The target is an HdeA/HdeB family protein from Roseobacteraceae, and the sequence used here may be a single domain of it. The site is a largely helical surface with a few adjoining loops, where aromatic and small nonpolar side chains lie among polar and acidic ones.

Target sequence: MRNLTIASCLSLVVLSSPVFADKAEECQLQADIVTRATELRIERNSQKKTLEIMTSGEDEAVAEAYIGAVPAIVDWIYTLKRKELKQEVGPGESYYSSCVAQ

The binder was a nanobody (VHH) of 124 residues, starting from this sequence: DVQLVESGGGLVQAGGSLRLSCAASGFTFGDLGAYWGRQAPGKGREWVSGISYDGSLKAYASSVKGRFTISRDNAKNTLYLQMNNLKPEDTALYYCARFSFRYSGGGTFFEIHWGQGTQVTVSS

Computed backbone of the complex, before any changes:
Amino acid sequence: MRNLTIASCLSLVVLSSPVFADKAEECQLQADIVTRATELRIERNSQKKTLEIMTSGEDEAVAEAYIGAVPAIVDWIYTLKRKELKQEVGPGESYYSSCVAQ
Amino acid sequence: DVQLVESGGGLVQAGGSLRLSCAASGFTFGDLGAYWGRQAPGKGREWVSGISYDGSLKAYASSVKGRFTISRDNAKNTLYLQMNNLKPEDTALYYCARFSFRYSGGGTFFEIHWGQGTQVTVSS
Repeated sequence: MRNLTIASCLSLVVLSSPVFADKAEECQLQADIVTRATELRIERNSQKKTLEIMTSGEDEAVAEAYIGAVPAIVDWIYTLKRKELKQEVGPGESYYSSCVAQ
Repeated sequence: DVQLVESGGGLVQAGGSLRLSCAASGFTFGDLGAYWGRQAPGKGREWVSGISYDGSLKAYASSVKGRFTISRDNAKNTLYLQMNNLKPEDTALYYCARFSFRYSGGGTFFEIHWGQGTQVTVSS
């Protein structure tokens, strides 16, 4: 029984919906998509090929619930400069940090 | 400041149609892809449809494919969702979303922006 006794207003967790358990899990699944797009671009796939791979329904890095976000994420990744793709804190980790802070 | 404002929601009978709009300000929409998501009562957020920056690629959730059409008008800085043959299970708050980045301090930061949403209610 491990409870961080936080204020009784645990708003989103109270919904008891069986969707994704919390915001951190949703952010991680989305960050995995960002990481995947980054990898495919570093491997020199064209933007159109990367979109085809990630929207195929057969890419294990892309949760089915988030396939619709792939076009926007890939567009963003293909605007980055090479040095931004290869930063020590890469696009996926940056995405995760921004996502959970919202 | 970046703002996203959804409109076009309302009450409609099953089988009906609605067209949602998402007006963007504070950035140029044509630089990046965008998407629509929704949240039904008692459920988490789910994606609905996404579109590439130039509109050449579109993706749809299986539950809406063939009924919903995403489009964009980059000259008007606006994203659209045409919803046809609406069903009660389409009842939800609909949001548009986009990604941006900014430079701050010692690095590049990535952000996700959502609008406040527009309510769609489909009665049987």

Residues are numbered sequentially along each chain, not by an antibody scheme. Every structure here was predicted, and every verdict on binding was computed from those structures rather than measured.

In the starting model, the nanobody's CDR3 loop lay against the target's A72, I73, W76, L80 and Y95. CDR1 and CDR2 both made backbone hydrogen bonds to target D75, while framework residue W47 rested on target residues Y66 to G68. Each variant was built on the best design so far, called the template.

The first variant combined S52K in CDR2 with F110M in CDR3. S52 had only grazed the target's P71 and D75, whereas F110 lay against W76 and Y95 and hydrogen bonded to S98 through its backbone. With these replacements, the complex was predicted to weaken. No reliable pose emerged, so contacts cannot explain the loss or assign it to either change. The starting design remained the template.

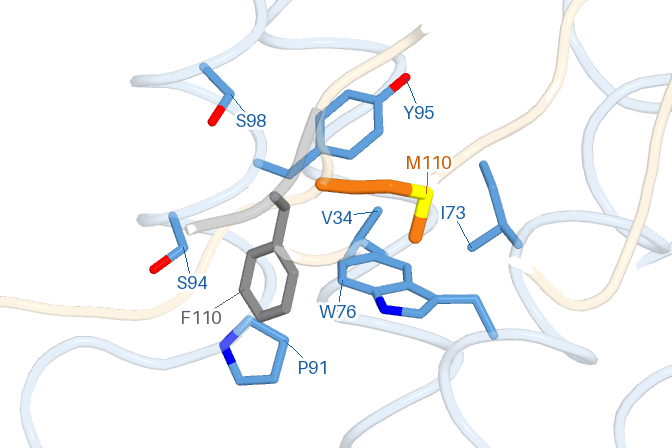
F110M laid onto the template's pose, with the old side chain in gray, the new one in orange and target residues including W76, Y95 and S98 in blue. In every panel, a dashed line is a polar contact in that particular model; only those that persist from model to model count as bonds in the text.

S52H changed that serine alone, at its light contact with target P71 and D75. The takeaway was that predicted binding deteriorated. Again the nanobody could not be placed with confidence. One possibility is that this spot has little room for anything larger than serine, which would fit the lysine variant too.

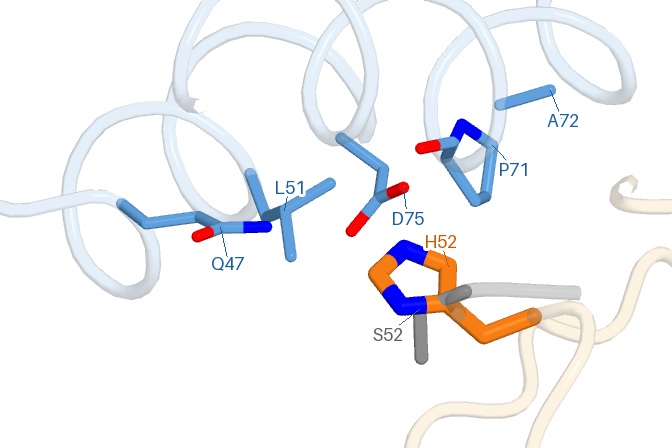
S52H beside target residues P71, A72 and D75.

Next door in CDR2, I51L replaced an isoleucine that brushed the target's P71, A72 and D75. Against this target, it was a probable wash. The leucine kept a faint contact with P71, and binder S52 settled against that proline too. Swapping similar side chains at a marginal contact probably changed little, and the template kept I51.

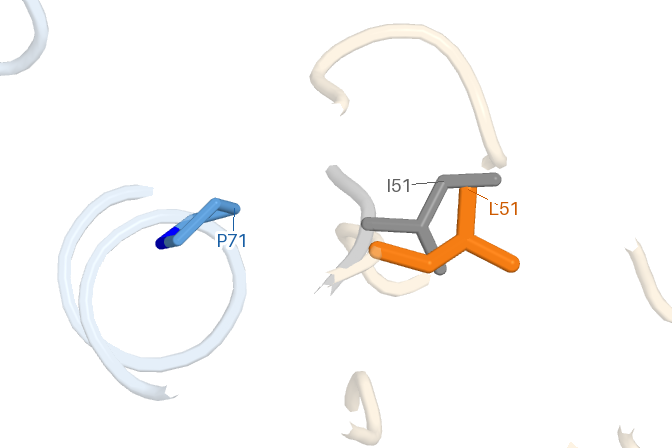
I51L next to target residue P71.

F101S put a small polar residue in place of a CDR3 phenylalanine that had rested on target W76 and L80. The replacement was predicted to be favorable for binding. The serine hydrogen bonded to W76, and binder T108 gained a hydrogen bond to target E84 and a backbone one to Q87. Removing the ring may have let the loop settle where these polar partners were within reach. This variant became the template.

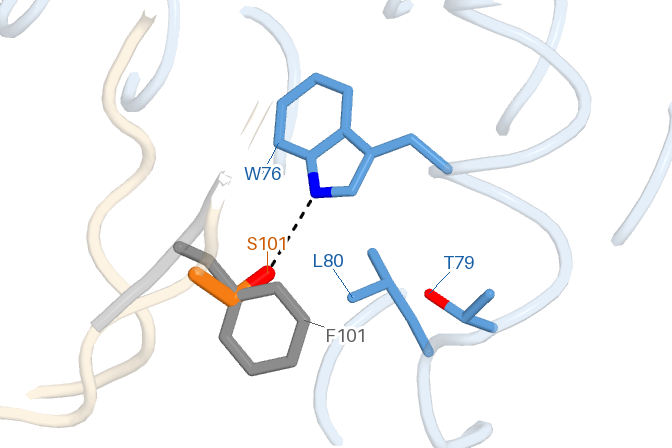
F101S with target residues W76, T79 and L80.

G50E added an acidic side chain to a CDR2 glycine whose backbone hydrogen bonded to the backbone of target G68. This change decreased the binder's predicted affinity. The nanobody adopted a different pose, in which the glutamate only skimmed G68 and P71 and the hydrogen bond was gone. Two backbones that close probably leave no room for a long, charged side chain. The glycine stayed.

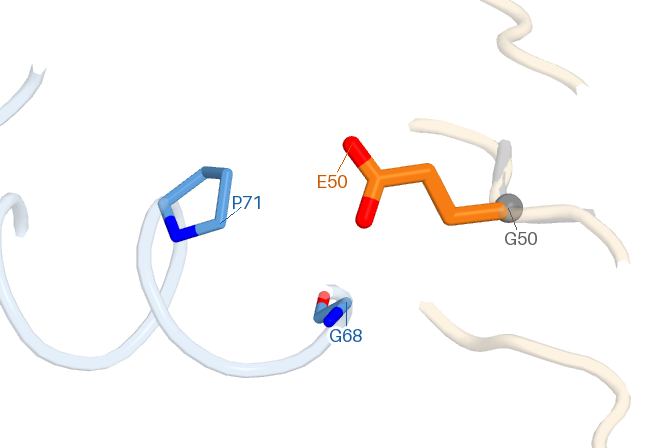
G50E near target G68 and P71, with the earlier binder laid onto the new pose.

In CDR1, G33R replaced another glycine, this one bonded through its backbone to target D75. The computed outcome was no real change in binding. The arginine lay against D75 and W76 without that hydrogen bond, and in CDR3 the backbone bond to target S98 passed from binder F110 to I112. Gains and losses may have roughly cancelled, and the replacement was not kept.

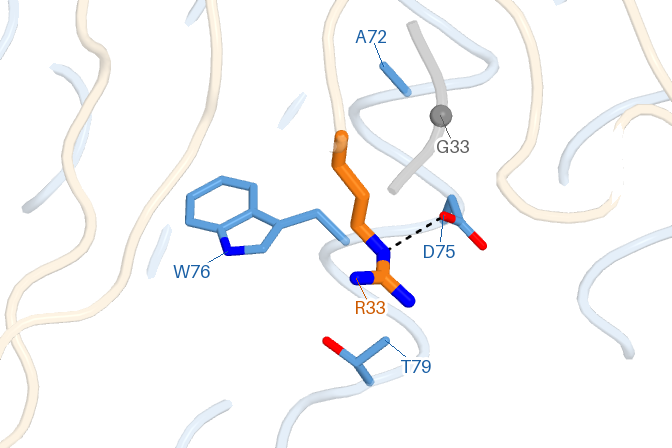
G33R among target residues A72, D75, W76 and T79.

G33P placed a proline at the same glycine, with its backbone bond to target D75. Owing to this replacement, the modelled complex weakened. The proline made no lasting contact with the target, and binder S101 lost its hydrogen bond to target W76, although binder W47 gained one to target Q30. Proline lacks a backbone NH and restricts the shape of a loop, and either property could account for the loss. The template was unchanged.

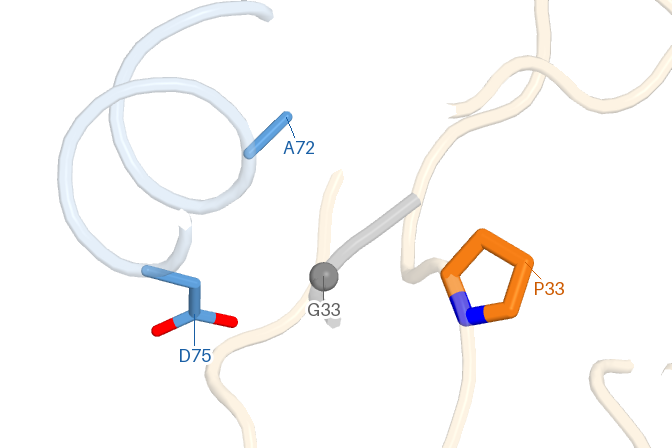
G33P near target residues A72 and D75.

Another variant paired L32F in CDR1 with L57V in CDR2. In the template, L32 lightly touched the target's D75, W76 and T79, and L57 leaned on the target's L51. The takeaway for this pair was that predicted binding improved. The valine still met L51, and the phenylalanine only grazed D75. Elsewhere, binder F99 picked up target A69, while binder Y35 let go of target A72. These small shifts do not clearly explain the gain, and neither replacement can be credited alone. Both entered the template.

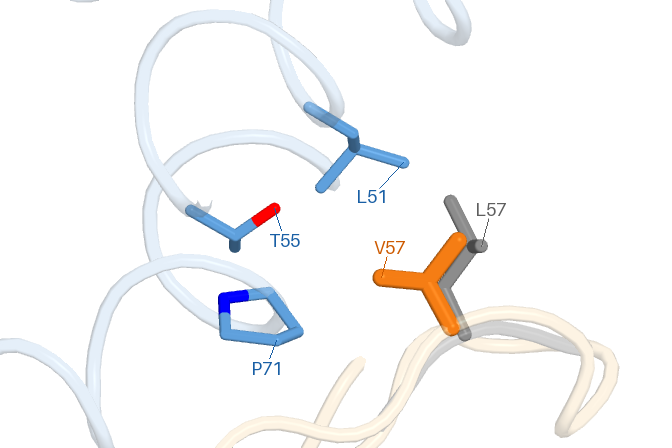
L57V with target residues L51, T55 and P71.

A59N put a larger, polar side chain on a CDR2 alanine that sat against target P71. On this target, the prediction was a severe impairment. The asparagine met target I67 instead of P71. Binder S62 lost its hydrogen bond to target E64 and binder F99 came off target A69, though binder W114 gained contact with target Q102. A methyl group probably fits against the proline ring in a way that an amide cannot, and A59 was retained.

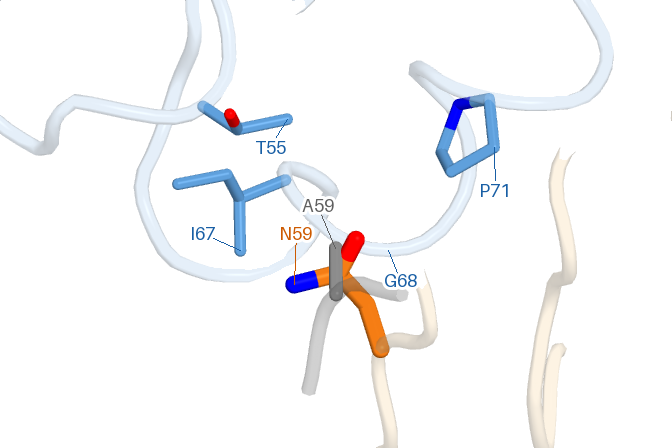
A59N among target residues T55, I67, G68 and P71.

Y53R replaced a CDR2 tyrosine that lay against target D75 and hydrogen bonded to it through the backbone. The change was predicted to be neutral for binding. The arginine kept those interactions and added both a salt bridge to D75 and a hydrogen bond to its backbone, while binder F99 lost contact with target Y95. That loss, or the cost of pulling charged groups away from water, may have offset the salt bridge. The template kept its tyrosine.

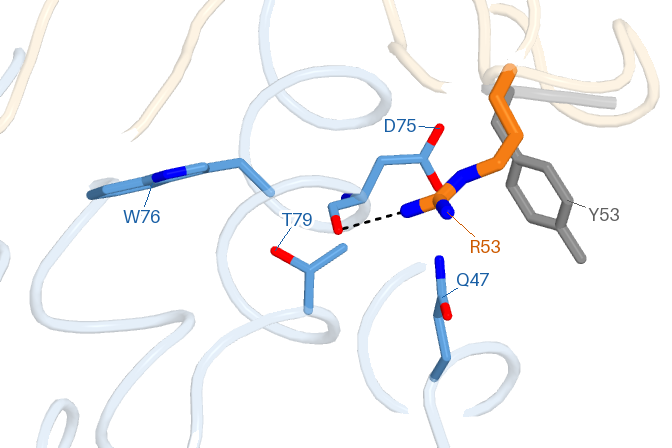
Y53R with target residues Q47, D75, W76 and T79.

In CDR3, S100V changed a serine that had only glancing contact with target W76. It did not appreciably alter the binder's expected affinity. The valine touched W76 just as lightly, and binder F99 lost its contact with target A69. Position 100 seems to contribute little directly, and the serine stayed.

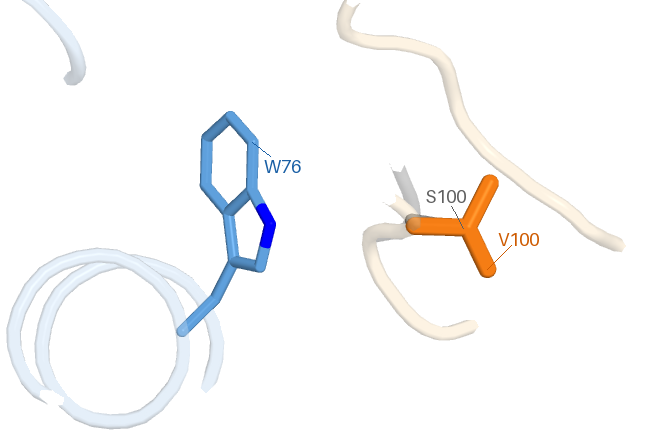
S100V beside target residue W76.

S101L and T108P came together in CDR3. S101 had hydrogen bonded to target W76, and T108 to target E84, with further backbone bonds to Q87 and S94. The predicted outcome was a large loss of binding. The pose shifted, leaving the leucine against W76 and the proline just brushing S94, with none of those hydrogen bonds. Binder W47 also came off target Q30, and binder F99 off target W76. Losing the loop's polar anchors is a likely cause, though the share of each replacement is unknown. Neither was kept.

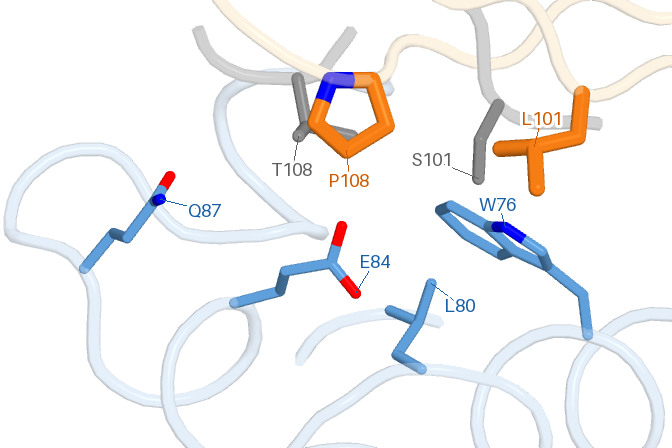
T108P and S101L with target residues W76, L80, E84 and Q87.

G33K returned to the CDR1 glycine, which in the current template only skimmed target A72 and D75. Owing to this replacement, the complex was predicted to weaken sharply. There was no dependable pose to show why. Size and positive charge alone are a poor explanation, since arginine had been tolerated here, albeit in an earlier template. G33 remained.

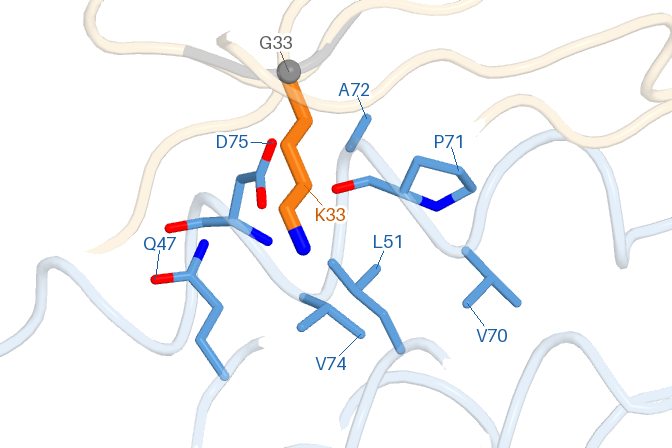
G33K laid onto the template's pose, with target residues including P71, A72 and D75.

T108P was then paired with I112T, also in CDR3. T108 held its hydrogen bonds to the target's E84, Q87 and S94, and I112 rested on target Y95. Here the takeaway was that computed binding deteriorated badly, and the pair was dropped. No trustworthy pose was found. Proline at 108 was common to two large losses, which makes it a suspect, but it was never tested alone, and a polar threonine facing Y95 may have hurt as well.

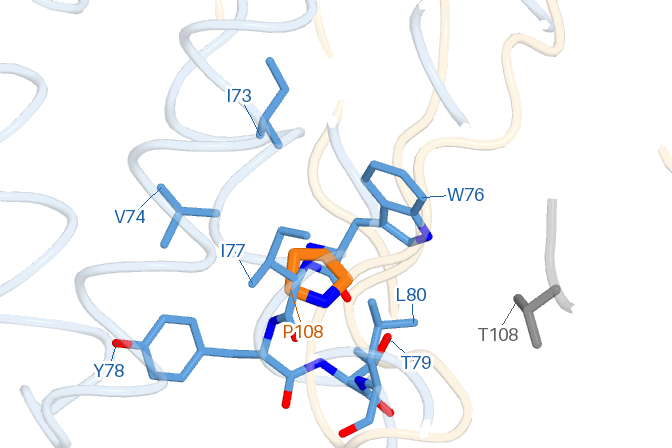
T108P laid onto the template's pose, with target residues including W76, I77 and L80.

F110A cut a CDR3 phenylalanine back to a methyl group. F110 had touched the target's W76, L80, P91, S94 and Y95, with backbone hydrogen bonds to S94 and S98. In the prediction, F110A was favorable for binding. The alanine still reached W76 and Y95 and kept both backbone bonds, while binder F99 lost target A69. The contacts alone do not explain the gain, but the backbone may do the essential work here, with the ring crowding the loop. The alanine joined the template.

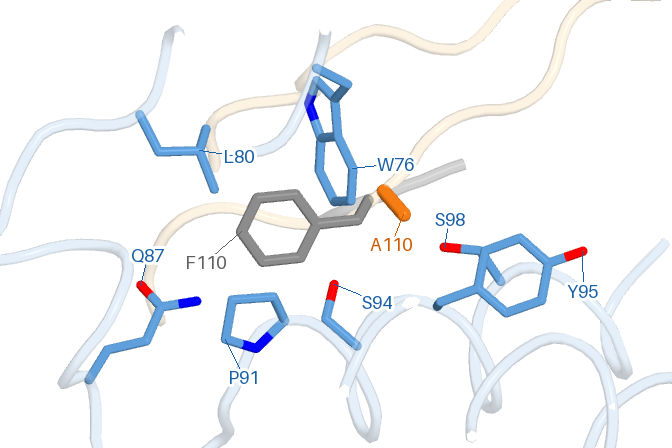
F110A among target residues including W76, L80, S94, Y95 and S98.

F99L replaced a CDR3 phenylalanine that lay across target A72, I73, W76 and Y95. This replacement increased the binder's predicted affinity. The leucine kept I73, W76 and Y95, and binder Y35 took over the contact with A72. Binder W47 gained a hydrogen bond to target Q30, and binder F109 came to rest on target V89. A smaller side chain that was still hydrophobic may have let its neighbors seat better. F99L was kept.

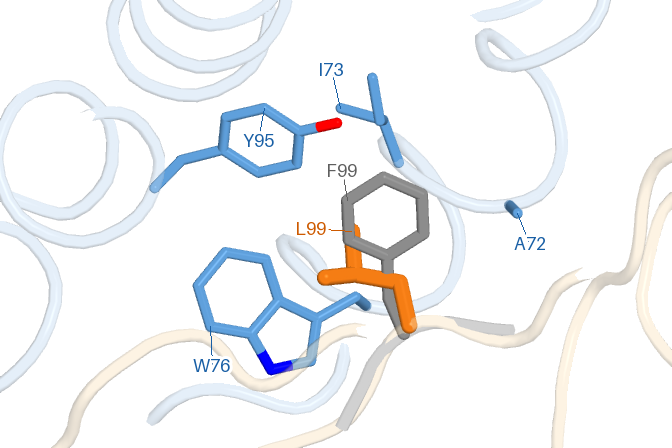
F99L with target residues A72, I73, W76 and Y95.

That variant was the best overall, carrying L32F, L57V, F99L, F101S and F110A. It ranked far above the starting design in predicted binding, and its interface was modelled with confidence.

Final sequence: DVQLVESGGGLVQAGGSLRLSCAASGFTFGDFGAYWGRQAPGKGREWVSGISYDGSVKAYASSVKGRFTISRDNAKNTLYLQMNNLKPEDTALYYCARLSSRYSGGGTFAEIHWGQGTQVTVSS

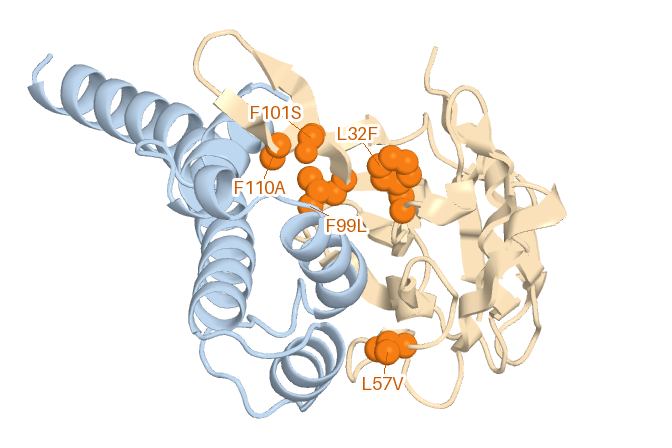
The whole final complex, with the target in pale blue, the binder in pale orange and side chains that differ from the start as orange spheres.

For this target, the predictions favor a CDR3 that meets the surface around I73, W76 and Y95 with modestly sized side chains. On the binder, that means leucine at 99, a small hydrogen-bonding serine at 101 and alanine at 110, each of which outranked phenylalanine. They also favor keeping T108 for its bonds to target E84 and Q87, and a hydrophobic I112 against target Y95, though the evidence for those two comes only from paired replacements.

Across the rest of the binder, the models prefer small residues where the chains approach closely: glycine at 50 against target G68, serine at 52 and alanine at 59 near target P71, and glycine as a safe choice at 33. Framework W47 covers the target around Y66 to A69, a nonpolar residue at 57 meets target L51, and the backbones of 33 and 53 hold target D75, where adding arginine brought no predicted benefit. The predictions argue against larger polar or charged residues at 50, 52 and 59, against proline or lysine at 33, and against changes that strip CDR3 of its hydrogen bonds, probably including proline at 108.